Scientist: The target is an anti-sigma factor antagonist from Pseudonocardia thermophila, possibly just one domain of it, and the binder is a 91-residue minibinder.

Target: MRPSADEGNGLDGPVTGLDVRVVERPPDAVLIEVSGELDLLTVPEFAACVDRVVARRRRVVLDLDKVGFCGAAGVRELVRASAAAREAGAGLLVAGASPVVHRVVDLCGAAAALTWAE

Starting binder: SRMTEEEVRDLFIDISVEFDFGGYKGEPRSARRIARRTRLRALALGMSEEDAEFLAELVRSAIRLARRSRARSRERLREIEREYREAAARQ

Predicted starting complex, target first:
């Protein structure tokens, strides 16, 4: 018996994986592009990245369009990160999000706790 | 070690979302995949290897019910979640 060859890395290989790309957006913003999985196992890595940007007092623009899976712990971290950025005086804007991110945010009742670009 | 009620809820949200977005119909490969992810998350939450494997097998079996009906899978997953939430509440 062998696993299917047509599934993605996060299902047959390492359970979770996160990739974060940080792009400066002068004069005062930083774009954080996230791909892969945002969940219990990857939240610490994501949090460290966001906290470094927040410490620089930059506006955080978060692009979640390429997140292939988001768990409840991921949503809780988005809310925490948004509150941290607001307290630092710069704020966090969710510029886009994949269908799975929207779904889990809704299931957790967290949509109103986030600032959405539209 | 045992999961808190919140951790149980979160784990089953994750299972539910993967089930819905994956369009799982009870295939053995799909059931194994979600069971493996469940086991790894349970371990990260502090469950013993034995307890995490037991939970993973309960979830695997529940997903396999989708061969007949996705509604039956959902019902069984809710039942498992309820059992674990009740156990967590007794702590």
């Amino acid at each position: 018996m062998r696993p299917s060859a047509d599934e993605g890395n996060g299902l047959d290989g390492p359970v979770t994986g996160l990739d974060v790309r940080v792009v400066e957006r002068p004069p005062d913003a930083v774009l954080i592009e996230v791909s892969g999985e945002l969940d219990l196992l990857t939240v610490p890595e994501f949090a460290a990245c966001v906290d470094r940007v927040v410490a620089r007092r930059r506006r955080v623009v978060l692009d979640l369009d390429k997140v292939g899976f988001c768990g409840a712990a991921g949503v809780r971290e988005l809310v925490r990160a948004s509150a941290a950025a607001r307290e630092a005086g710069a704020g966090l804007l969710v510029a886009g999000a994949s269908p799975v991110v929207h779904r889990v945010v809704d299931l957790c009742g967290a949509a109103a706790a986030l600032t959405w670009a539209e | 070690s045992r999961m808190t009620e919140e951790e149980v809820r979160d784990l089953f949200i994750d299972i539910s979302v993967e089930f819905d977005f994956g369009g799982y119909k009870g295939e053995p490969r799909s059931a194994r995949r979600i069971a493996r992810r469940t086991r790894l998350r349970a371990l990260a939450l502090g469950m013993s290897e034995e307890d995490a494997e037991f939970l993973a097998e309960l979830v695997r079996s529940a997903i396999r019910l989708a061969r007949r009906s996705r509604a039956r899978s959902r019902e069984r997953l809710r039942e498992i979640e309820r059992e674990y939430r009740e156990a967590a509440a007794r702590q």

What does the site look like?

Colleague: Target helices supply hydrophobic Ala72, Pro99, Val100, Val104 and Leu107, along with Arg76 and Arg103. Target loops add Val15, Leu40, Leu41, Phe69 and the acidic Glu37 and Asp39. The binder's first helix lies against the helical part and Phe69, while its second faces the loops. All structures and binding effects here are model predictions, not experimental findings.

Scientist: Is binding preserved with the binder mutations E6Q, D10R and F21W?

Colleague: No, predicted binding is greatly reduced, with no reliable pose. The binder's Glu6 and Asp10 both form salt bridges with target Arg76; this mutant neutralizes one and reverses the other. The bulkier tryptophan may also fit poorly where Phe21 rests on target Pro99, Val100 and Arg103.

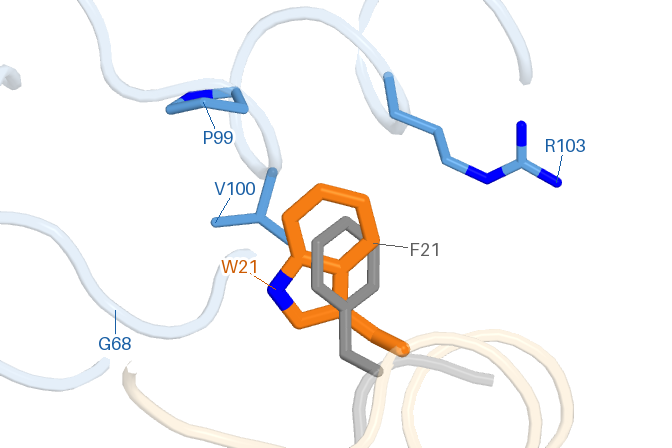
F21W near target Pro99, Val100 and Arg103, with the old side chain gray, the new one orange and target residues blue. The close-ups each come from a single predicted structure, whose polar contacts are dashed; the description keeps to bonds found in a majority of the models.

Scientist: What is expected of R37M with L40Q?

Colleague: Binding is likely much impaired, again without a dependable pose. In the starting design, binder Arg37 pairs with target Glu37 and hydrogen-bonds to the backbone of target Val15, while binder Leu40 packs against that valine. Altering both may leave the second helix poorly anchored.

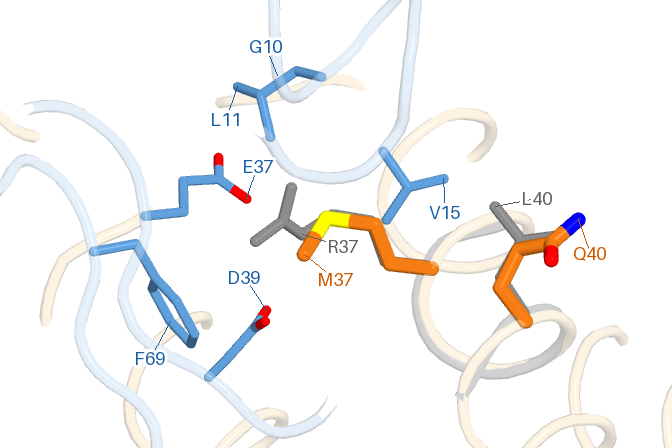
R37M and L40Q, overlaid on the earlier pose, near target Val15 and Glu37.

Scientist: Do R29H, R36N and R37G make a tighter or a looser binder?

Colleague: Much looser, the model predicts. Binder Asn36 picks up packing on target Leu11 and Val15, but Gly37 has no side chain to replace the arginine's bonds, and the pose shifts. Glycine may also weaken the helix. Binder position 29 has little contact either way.

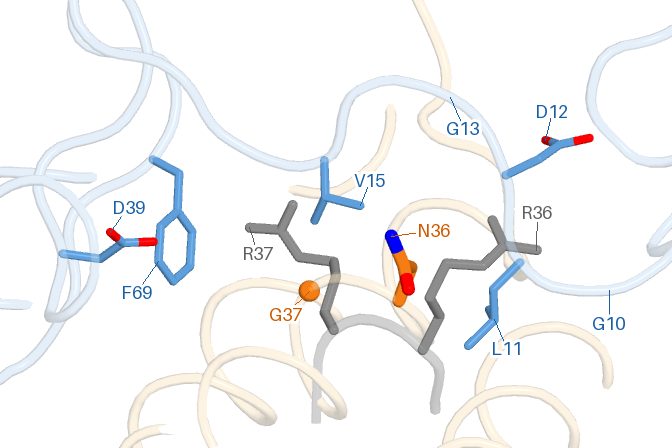
R36N and R37G near target Leu11, Asp12 and Val15.

Scientist: Does binding go down after M3L, E18M and R37M?

Colleague: No, predicted binding goes up, and this becomes the running best. Binder Met37 still packs on target Val15 but loses the arginine's polar bonds, and loop position 3 makes no lasting contact. Met18 lies on target Phe69, as the glutamate did. A nonpolar side chain plausibly suits that ring better, though its contribution isn't isolated.

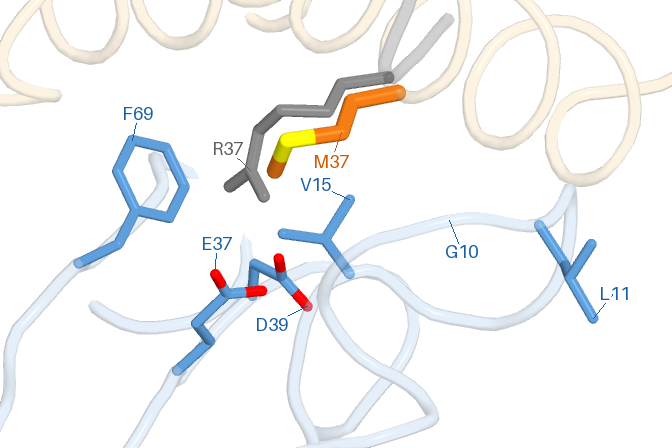
R37M near target Val15, Glu37 and Phe69.

Scientist: Does binding hold with D10H, M18I and R36M?

Colleague: No, it is predicted to fall sharply. Binder His10 keeps touching target Ala72 but loses the bridge to Arg76, while Ile18 stays on target Phe69. In the running best, binder Arg36 hydrogen-bonds to the backbone of target Leu11 and Gly13; methionine lets go, and binder Met37 leaves target Val15 too. Either polar loss could matter.

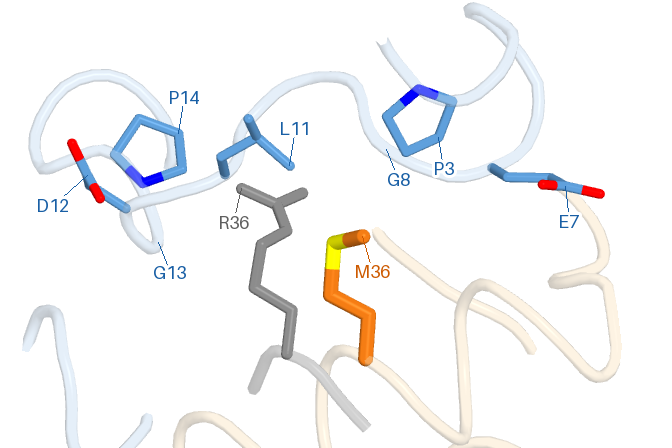
R36M near target Leu11, Asp12 and Gly13.

Scientist: How should R33G, R36L and L40F compare with the running best?

Colleague: Binding is likely far weaker. Binder position 33 loses its packing on target Val15, and Leu36 cannot make the arginine's hydrogen bonds. The pose shifts, with binder Phe40 on target Pro14 instead of Leu41, and binder Arg74 near the like charge of target Arg103.

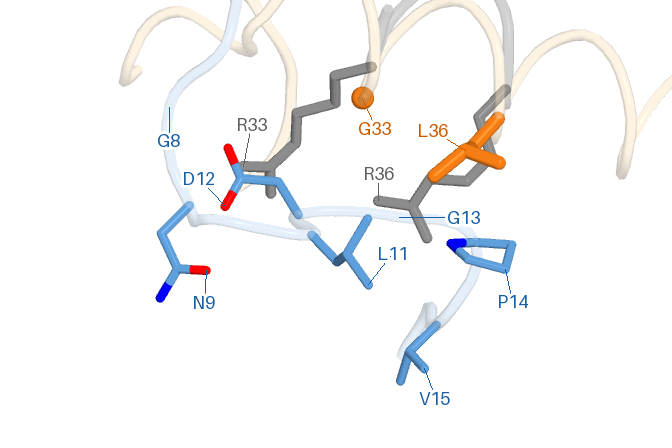
R36L and R33G near target Leu11, Gly13 and Val15.

Scientist: Tighter or looser with R9Y, D10L and F21W?

Colleague: Far looser in the prediction, with no trustworthy pose. Binder Arg9 only grazes target Leu107, but Asp10 has a bridge to target Arg76 that leucine cannot make. Both F21W mutants also remove that acid, so the tryptophan's own effect is unknown.

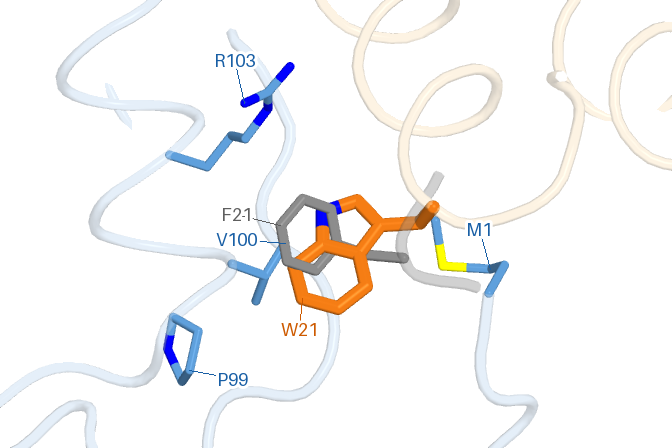
F21W near target Pro99, Val100 and Arg103.

Scientist: Does binding drop after M37R and L40Q?

Colleague: No, it rises in the model, so both mutations carry forward. Restored binder Arg37 bridges to target Glu37, and binder Arg41 joins it. Binder Gln40 packs on target Leu41, as the leucine did. L40Q also appears in an earlier, much weaker mutant with Met37, so its value may depend on the residues around it.

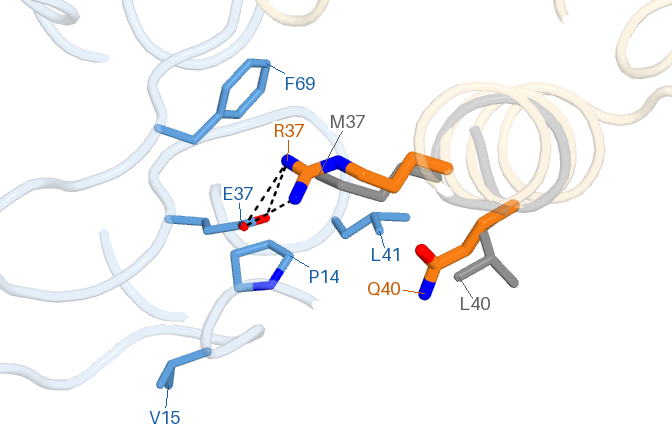
M37R and L40Q near target Val15, Glu37 and Leu41.

Scientist: Is binding preserved with R41Y and L58Q?

Colleague: Yes, essentially preserved in the prediction, and the running best stays. Binder Tyr41 gives up salt bridges to target Glu37 and Asp39, but hydrogen-bonds to Asp39 and packs on it and on target Leu40 and Leu41. Binder Arg37 gains a bridge to target Asp39, so the exchange may be roughly even. Binder position 58 is away from the interface.

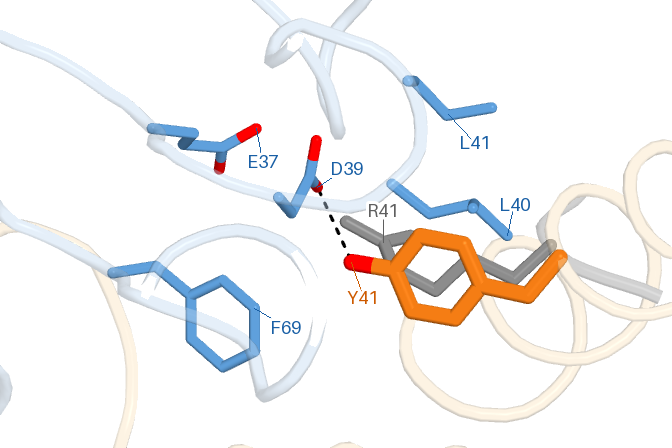
R41Y near target Asp39, Leu40 and Leu41.

Scientist: What's the expected outcome of I13L, R37Q and A44V?

Colleague: Binding is likely much worse. Binder Leu13 keeps target Leu107 but loses Ala72, and Gln37 offers target Glu37 only a hydrogen bond. The bridges from binder Asp20 to target Arg103 and binder Arg41 to target Glu37 also go. New packing by binder Val44 on target Leu40 and Leu41, and new bridges from binder Arg29 and Arg33, apparently don't compensate.

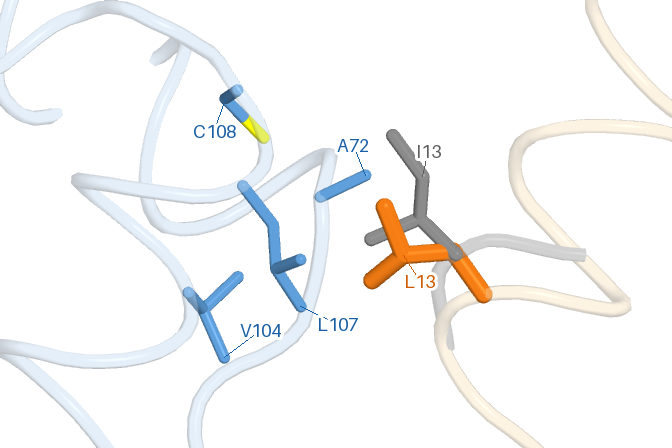
I13L near target Ala72, Val104 and Leu107.

Scientist: Is the R37V, Q40Y mutant tighter or looser?

Colleague: It is modelled as much looser. Binder Tyr40 reaches target Gly13 as well as Leu41, but short, uncharged Val37 makes no lasting contact. Target Glu37 loses both arginine partners, which may outweigh the added packing.

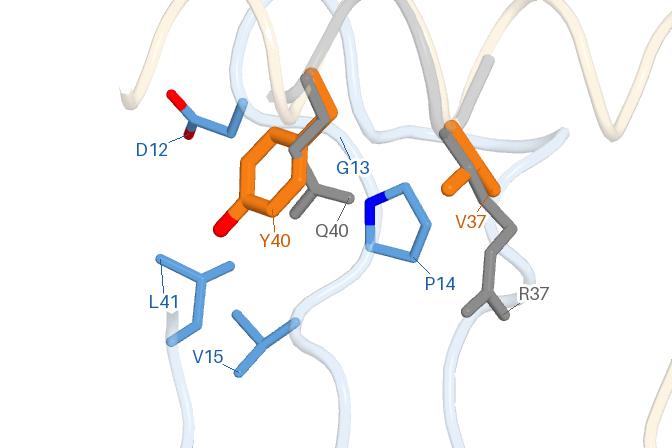
Q40Y and R37V, with the old binder overlaid on the new pose, near target Gly13, Val15 and Leu41.

Scientist: Does binding decline with R29H and R41M?

Colleague: Yes, steeply, according to the model, and the pose moves. Binder position 29 has no steady contact before or after. Binder Met41 only packs on target Asp39, losing the salt bridges and the contact with target Leu40. Unlike arginine or tyrosine, it cannot donate a hydrogen bond to that acid, a possible explanation.

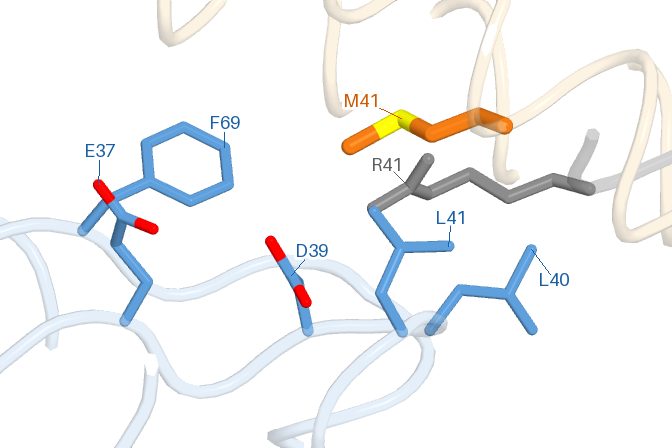
R41M near target Glu37, Asp39 and Leu40.

Scientist: Does binding survive D14Q and L45I?

Colleague: No, predicted binding is far lower, and no convincing pose emerges. Binder Asp14 sits against target Phe69 and Gly71 and hydrogen-bonds to the backbone of Ala72, a fit that longer glutamine may not reproduce. Isoleucine's branching could also disturb binder Leu45's packing on target Leu40.

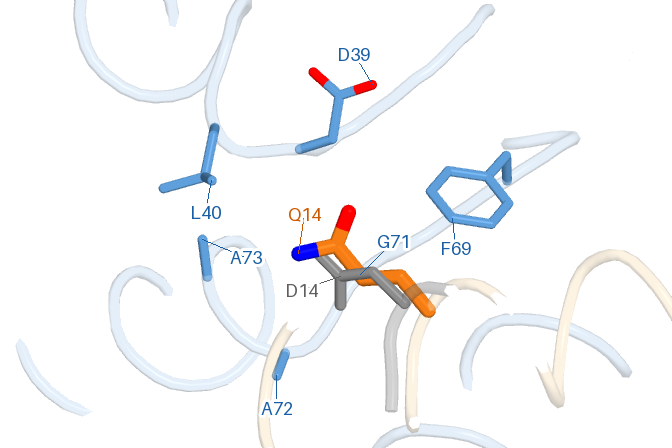
D14Q near target Phe69, Gly71 and Ala72.

Scientist: What should we expect from E6D, D20Q and A44S?

Colleague: Probably a large loss of binding. Binder position 6 has no steady contact here, and 44 only brushes the target, before and after. Binder Gln20 reduces the salt bridge with target Arg103 to a hydrogen bond, and binder Arg41 loses target Glu37. Weaker charge pairing is a plausible cause.

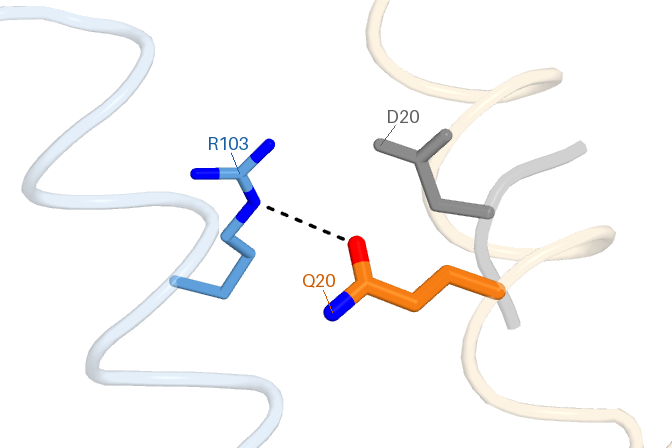
D20Q beside target Arg103.

Scientist: Do D14M and R29N tighten or loosen binding?

Colleague: They loosen it greatly in the prediction, leaving the pose uncertain. Binder Arg29 has no steady contact to lose, which points toward Asp14. Methionine lacks the carboxylate that bonds to target Ala72's backbone.

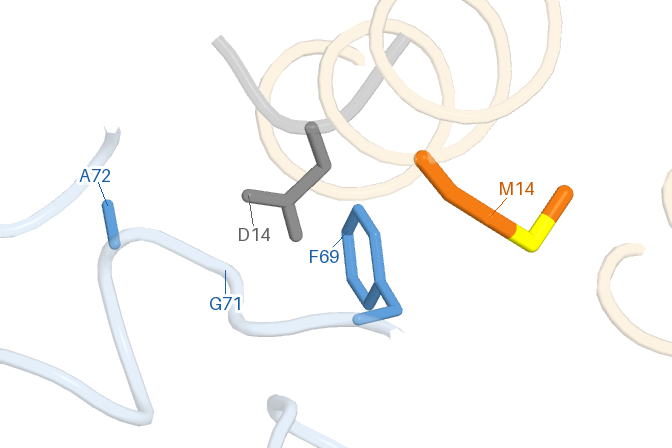
D14M near target Phe69, Gly71 and Ala72.

Scientist: Does binding go down with M18E, E27D and Q40L?

Colleague: Yes, predicted binding goes down, though less drastically. Binder Glu18 puts a charge back against target Phe69, binder Leu40 lies on target Val15 instead of Leu41, and binder Arg41 loses target Glu37. Loop position 27 stays out of contact. This supports keeping Met18 and Gln40, without separating them.

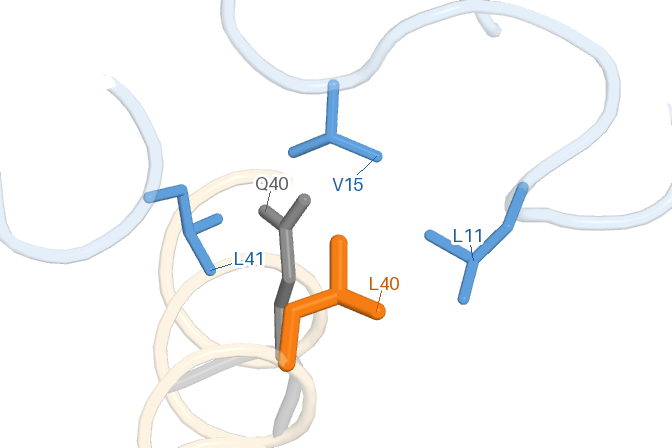
Q40L, with the old binder overlaid on the new pose, near target Val15 and Leu41.

Scientist: Is binding maintained with E6D, R9E and D20T?

Colleague: No, it is computed to be much weaker, with a shifted pose. R9E removes a positive charge near target Arg76, but neither binder Glu9 nor Asp6 makes a steady contact. Binder Thr20 loses target Arg103 altogether, again suggesting that an acid belongs there.

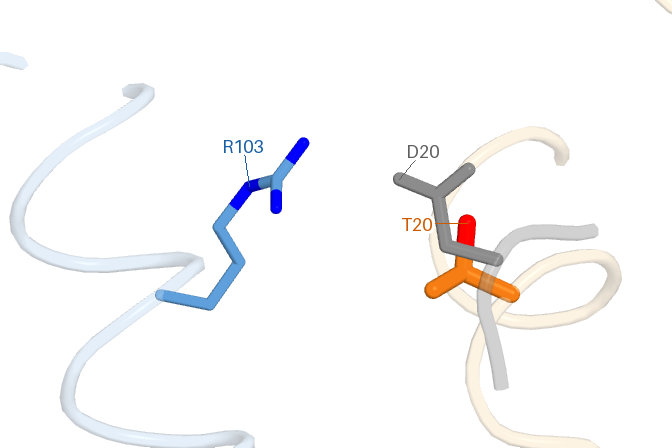
D20T beside target Arg103.

Scientist: What is the expected outcome of D20E with R41Y?

Colleague: Binding is likely improved, making this the running best. The longer binder Glu20 keeps the bridge to target Arg103 and also packs against it. Binder Tyr41 again trades salt bridges for a hydrogen bond to target Asp39 and packing across Asp39, Leu40 and Leu41. Since R41Y is about neutral alongside L58Q, D20E may supply the gain, but it is never tried alone.

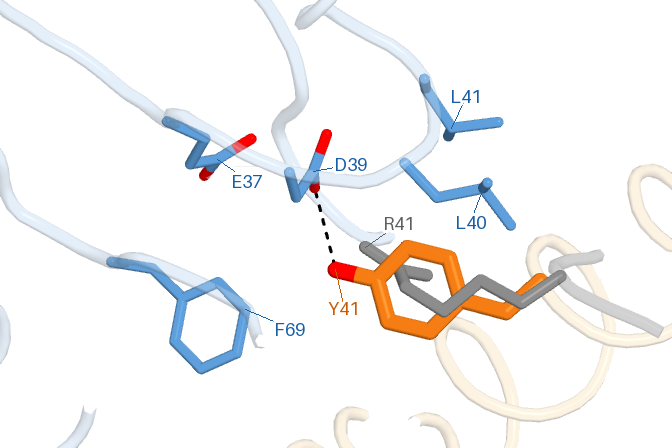
R41Y near target Asp39, Leu40 and Leu41.

Scientist: Which design is best overall?

Colleague: That one, carrying M3L, E18M, D20E, L40Q and R41Y. It has a confidently modelled interface and is predicted to bind far better than the start.

Final binder: SRLTEEEVRDLFIDISVMFEFGGYKGEPRSARRIARRTRQYALALGMSEEDAEFLAELVRSAIRLARRSRARSRERLREIEREYREAAARQ

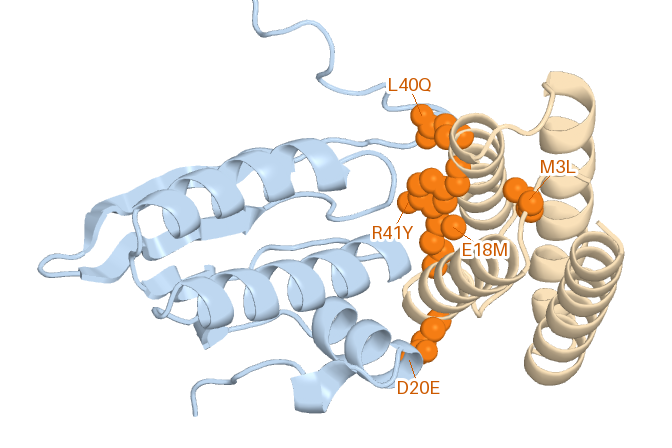
The final complex, with the target pale blue, the binder pale orange and side chains that differ from the start as orange spheres.

Scientist: So what does this target want from a binder?

Colleague: On the binder's first helix, the predictions favor acids facing the target's arginines: Glu6 and Asp10 at Arg76, and Glu20 at Arg103. They also favor binder Asp14 against target Ala72's backbone. Binder Ile13, Val17, Met18 and Phe21 provide nonpolar cover for the patch formed by target Phe69, Pro99, Val100, Val104 and Leu107, though Val17 is never varied.

On the second helix, they favor Arg37 for target Glu37, Gln40 on target Leu41, and Leu45 on target Leu40. Binder position 41 appears to need a long hydrogen-bond donor, tyrosine or arginine, for target Asp39.

Most mutations come in groups, so individual blame is tentative. Still, the predictions argue against removing the binder's acids at 10, 14 and 20, replacing its Arg36, or putting a small residue at 37. Extra packing is best added while keeping a polar partner for the target's charges.